The binder covers a surface of a PD-(D/E)XK nuclease superfamily protein from Enterobacterales, where polar helices and acidic side chains surround a hydrophobic patch formed by loops. All structures and outcomes here come from computer prediction, not from experiment.

Target sequence: MISELTFSRKFTSFWNQLLPNANNFIRIINGSLIEDVYPPLDDSANRSNNVFVNECAFNLYTAIQNDSLDRNILSAHDIFHHADFQAVFEKTKEYLQRFAYGSNFKLPLSMIEYNTIREIARNILSRYGMENQIEVSPQFDGCGVINNSYGDIYYSNVLVEIKSGDRKFSVYDLRQVLIYFTLNFYSKNKRNIKRFELFNPRMGITYSDTIVNLCKELAFIQPEELYFEIMNSITEENFIVTEMQR

Starting binder: MIEKAKELVKMAEGSPVAMEIALNFVDFMAKVLSSGMSPEKKEKRLERYLERYERGVKLILEKEAEEKAKKKQ

The binder makes contact through its second helix (including positions 17 to 31) and third (including 45 to 63). Swaps and positions refer to the binder, while names such as Q17 refer to the target. Each variant is compared with the baseline, the best design so far.

## Variant 1

What happens to predicted binding with F to L at position 28, R to F at 52 and Y to L at 53? The phenylalanine rests against Q17. The arginine and tyrosine hydrogen-bond to the backbones of L18 and Q17, and contact I221 and P20, respectively.

It gets far weaker, and no reliable pose emerges. Neither new side chain at 52 or 53 can hydrogen-bond, which may contribute.

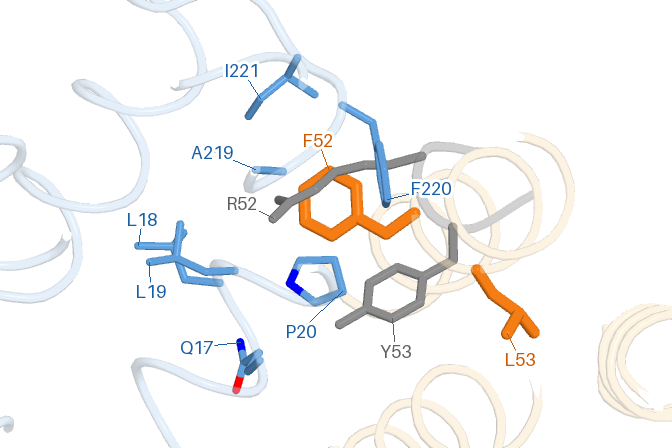
R to F at 52 and Y to L at 53 near Q17, L18, P20 and I221, with old side chains gray, new ones orange and target residues blue. Dashes in these pictures mark polar contacts in a single prediction; a bond that most other predictions lack is treated as absent in the text.

## Variant 2

Do Y to Q at position 53 and L to D at 59 weaken or strengthen predicted binding? The tyrosine engages Q17 and P20; the leucine grazes F220.

They weaken it. Glutamine keeps the P20 contact but not the backbone bond, aspartate finds no steady partner, and position 20 releases N23. Making these hydrophobic side chains polar probably suits the P20/F220 patch poorly.

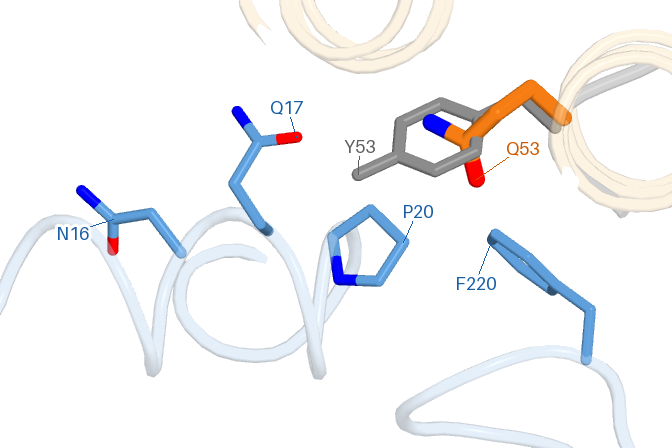
Y to Q at 53 near Q17, P20 and F220.

## Variant 3

Is a variant with D to T at position 27 and Y to N at 49 predicted to be at least as good as the baseline? The aspartate brushes Q17, and the tyrosine hydrogen-bonds to E229.

Yes, it roughly matches it, though the baseline stays. Threonine makes no steady contact, while asparagine bonds to Q17, perhaps offsetting the lost link to E229.

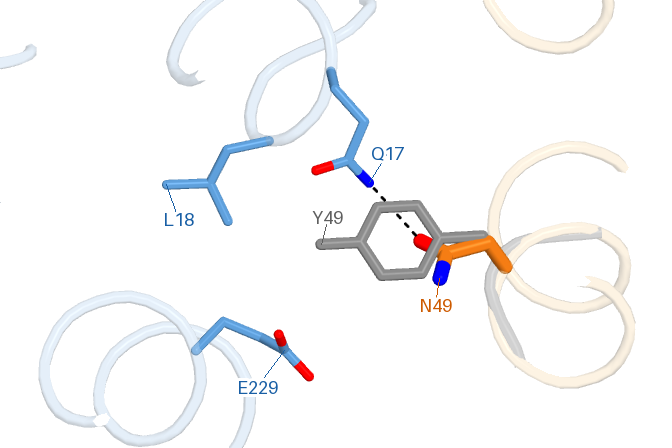
Y to N at 49 near Q17, L18 and E229.

## Variant 4

Are R to K at position 48, L to I at 59 and I to A at 60 positive, negative or neutral for predicted affinity? The arginine forms a salt bridge with E229. The leucine skims F220, and the isoleucine N21 and N24.

Strongly negative, most likely. The complex cannot be modelled confidently, and the old contacts do not explain so large a loss.

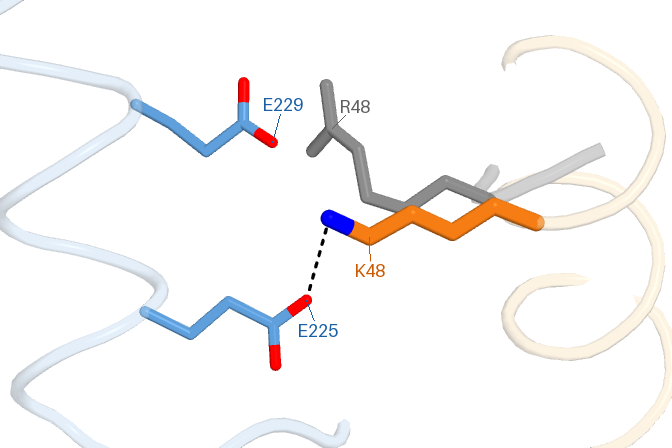
R to K at 48 near E225 and E229.

## Variant 5

How does predicted binding respond to R to Q at position 48, R to M at 52 and R to V at 55? These arginines reach E229, the L18 backbone and the F220 backbone, respectively.

It drops sharply, leaving no dependable pose. Removing so much positive charge beside an acidic surface is a plausible cause.

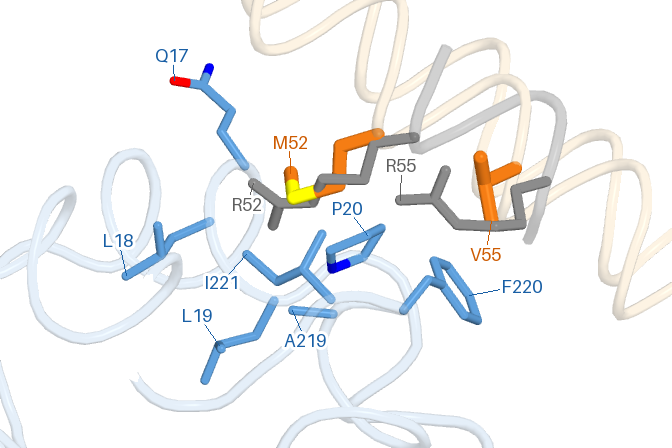
R to M at 52 and R to V at 55 near L18, F220 and I221.

## Variant 6

Do R to I at position 52 and R to M at 55 strengthen or weaken predicted binding? Both arginines hydrogen-bond to target backbone, and the one at 52 also lies against I221.

They weaken it. Isoleucine packs against F220 and I221, methionine only grazes F220, and position 48 gains a salt bridge to E225. These contacts apparently cannot replace the arginines' charge and hydrogen bonding.

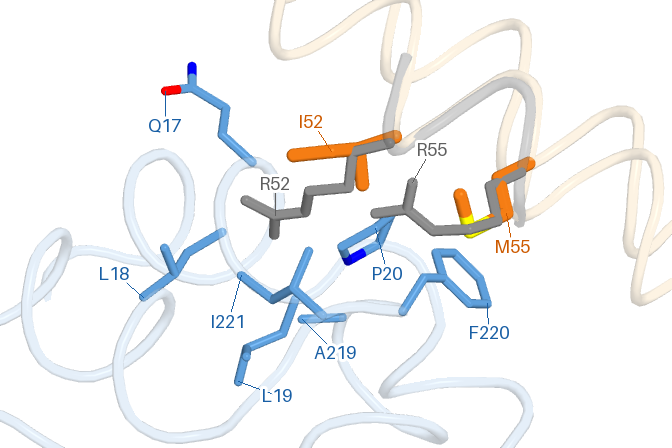
R to I at 52 and R to M at 55 near L18, F220 and I221.

## Variant 7

With D to Y at position 27, R to D at 52 and Y to L at 53, is predicted binding at least maintained? The aspartate brushes Q17, while the arginine and tyrosine hold the L18 and Q17 backbones.

No, it falls far short, with no trustworthy pose. An aspartate at 52 may be repelled by nearby E225, though no swap is tested alone.

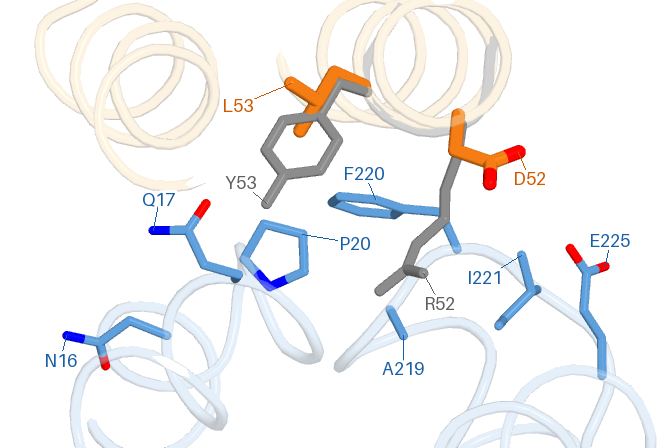
R to D at 52 and Y to L at 53, laid onto the earlier design's pose, near Q17, P20, I221 and E225.

## Variant 8

How would you rate E to T at position 20, F to S at 28 and R to Y at 48 for predicted affinity? The originals hydrogen-bond to N23, lean on Q17 and pair with E229, respectively.

Negative, most likely. Threonine loses N23, serine hardly reaches Q17, and tyrosine bonds to E225. Position 21 also leaves P20, and 49 its bond to E229. Thinner packing may be part of the cost.

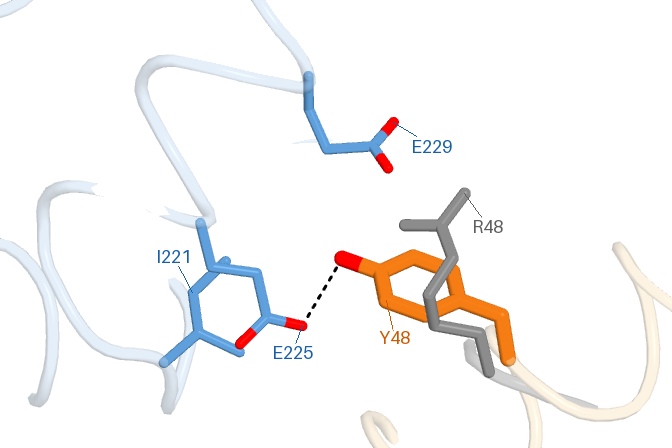
R to Y at 48 near I221, E225 and E229.

## Variant 9

What becomes of predicted binding with N to P at position 24, D to N at 27 and I to F at 60? All make glancing contacts: 24 with N16, Q17 and P20, 27 with Q17, and 60 with N21 and N24.

It becomes far weaker, and the pose is uncertain. Proline may disrupt the second helix, or phenylalanine may crowd its site.

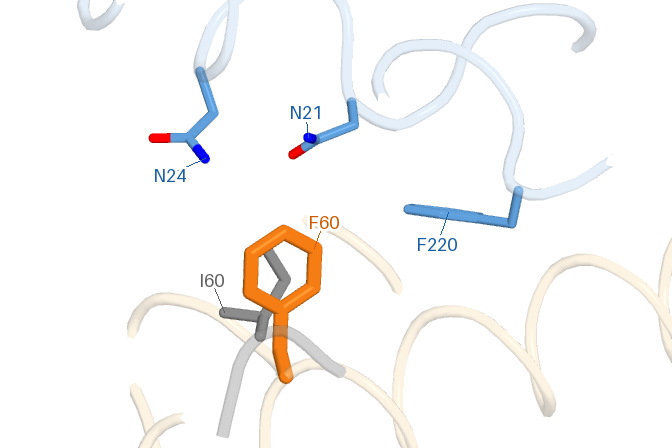
I to F at 60 near N21, N24 and F220.

## Variant 10

Do I to V at position 21 and I to F at 60 lower or raise predicted affinity? The first isoleucine nestles against P20 and F220; the second skims N21 and N24.

They lower it greatly, leaving no convincing pose. Sharing a swap with variant 9 casts suspicion on phenylalanine at 60, although valine may also underfill the hydrophobic patch.

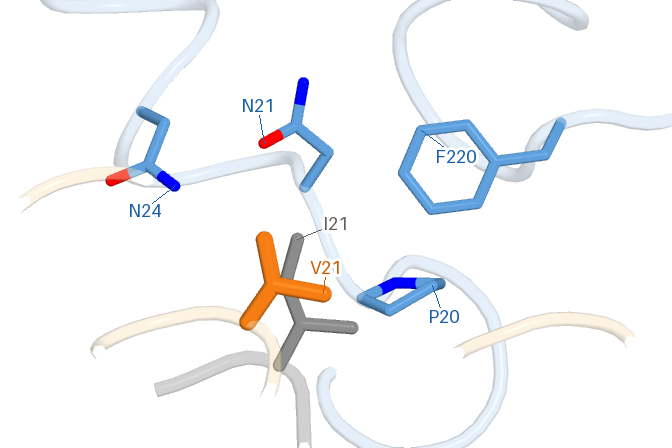
I to V at 21 near P20, N21 and F220.

## Variant 11

Do V to S at position 17 and Y to R at 49 keep predicted binding at least at the baseline's level? The valine sits against N24, and the tyrosine bonds to E229.

No, it falls short. Yet the serine's backbone hydrogen-bonds to N24, and arginine reaches both E229 and the Q17 backbone. The contacts leave the drop unexplained, though lost valine packing could matter.

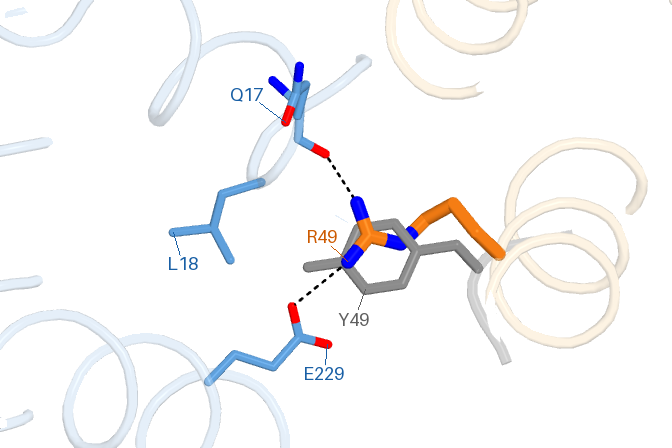
Y to R at 49 near Q17, L18 and E229.

## Variant 12

Are F to L at position 28, R to F at 48 and K to H at 63 a gain, a loss or neutral for predicted affinity? The phenylalanine covers Q17, while the arginine and lysine form salt bridges with E229 and E217.

A large loss, most likely, with no reliable pose. Leucine at 28 also appears in variant 1, so the ring may matter, as may the combined loss of charge.

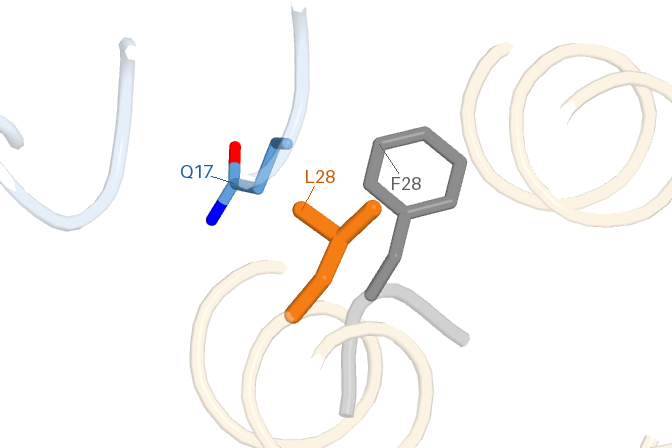
F to L at 28 beside Q17.

## Variant 13

What happens to predicted binding with N to T at position 24 and M to F at 29? The asparagine lightly touches N16, Q17 and P20; the methionine has no steady target contact.

It improves, giving a new baseline with both swaps. Threonine brushes N16 and Q17, phenylalanine makes no lasting contact, and position 49 loses its E229 bond. These contacts do not explain the gain; better packing within the binder is one possibility.

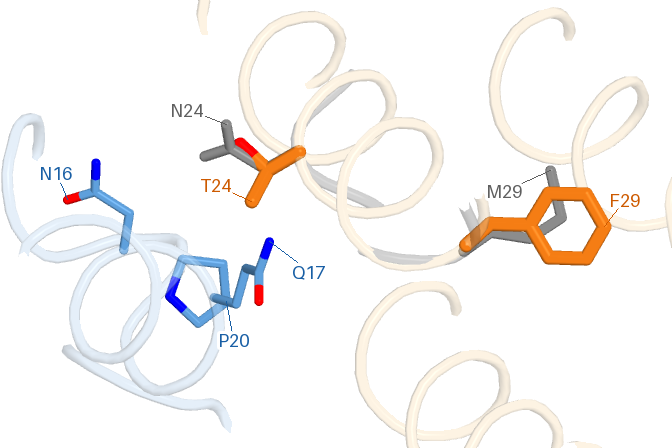
N to T at 24 and M to F at 29, with N16, Q17 and P20.

## Variant 14

Do F to Y at position 28 and K to Q at 31 weaken or strengthen predicted binding? The ring lies against Q17, and the lysine hydrogen-bonds to S13.

They strengthen it, and both join the baseline. Tyrosine preserves the packing, glutamine hydrogen-bonds to Q17 and R246, and position 52 gains a bond to the A219 backbone. A neutral amide probably suits positive R246 better than lysine does, though the swaps are not tested separately.

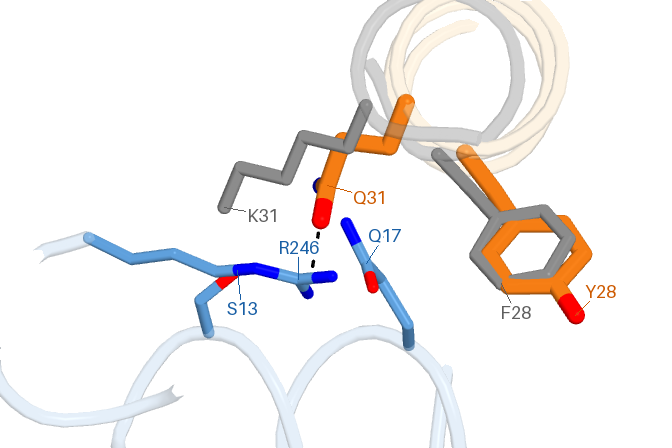
K to Q at 31 and F to Y at 28 near S13, Q17 and R246.

## Variant 15

Is a variant with R to K at position 45, R to V at 48 and L to M at 59 predicted to reach the baseline? Position 45 has no steady partner, 48 pairs with E229, and 59 grazes K216 and F220.

Yes, it surpasses it, and all three swaps carry forward. Lysine stays unengaged and valine just brushes E225, but methionine packs against K216 and F220. Position 49 regains E229, while 52 trades its backbone bonds for a salt bridge to E225. Fuller packing and this rearrangement may outweigh the salt bridge lost at 48.

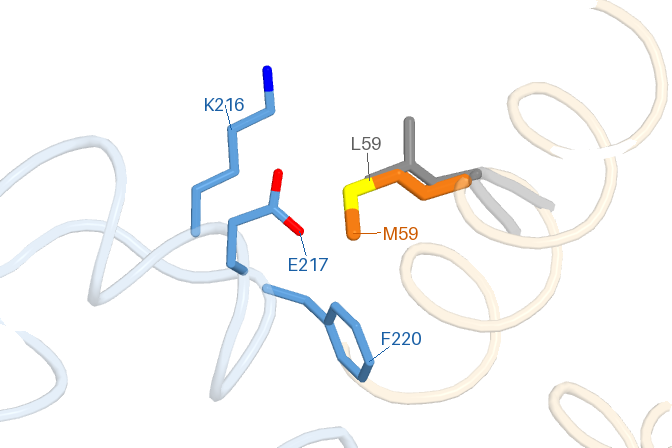
L to M at 59 near K216, E217 and F220.

## Variant 16

Are Y to M at position 53 and K to Q at 63 positive, negative or neutral for predicted affinity? The tyrosine engages the Q17 backbone and P20, and the lysine pairs with E217.

Neutral, most likely, so the baseline stays. Methionine lies against P20 and F220, glutamine hydrogen-bonds to E217, and positions 49 and 52 pick up backbone bonds. These gains may balance the losses, which include contacts at 21 and 24 and the bond from 49 to E229.

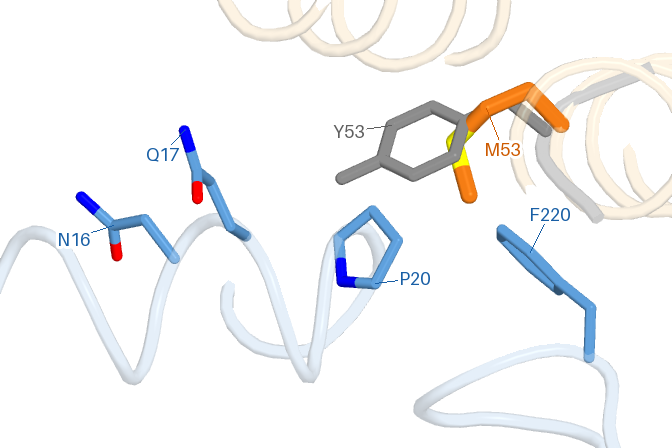
Y to M at 53 near Q17, P20 and F220.

## What the predictions favor

The best design is variant 15, which includes the swaps of variants 13 and 14. It is predicted to bind far better than the starting design, with a confidently modelled interface.

Final binder: MIEKAKELVKMAEGSPVAMEIALTFVDYFAQVLSSGMSPEKKEKKLEVYLERYERGVKMILEKEAEEKAKKKQ

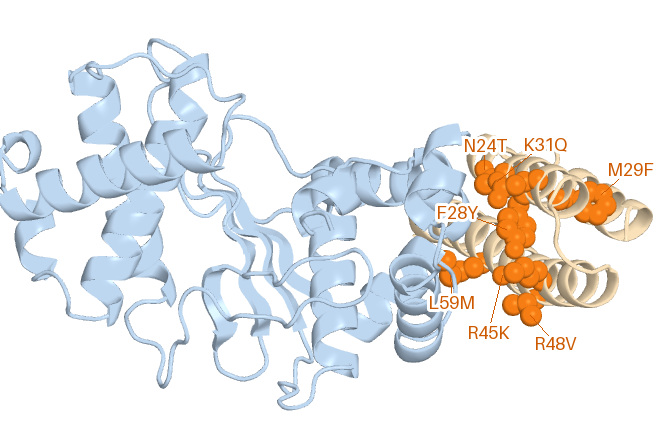
The final complex, with the target pale blue, the binder pale orange and side chains that differ from the start as orange spheres.

The predictions favor hydrophobic cover for P20 and F220: isoleucine at 21, tyrosine or methionine at 53, and methionine at 59. Around this, they favor valine at 17 against N24, threonine at 24 and an aromatic ring at 28 against Q17, and glutamine at 31 facing R246.

Along the acidic side, they favor arginine at 52 for E225 and E229, arginine at 55 for the F220 backbone, tyrosine at 49 for E229, and lysine or glutamine at 63 for E217. The salt bridge from 48 appears dispensable.

They disfavor replacing the arginines at 52 and 55, losing the ring at 28, and introducing proline at 24, aspartate at 59 or phenylalanine at 60. Every swap comes with others, so these preferences remain inferences.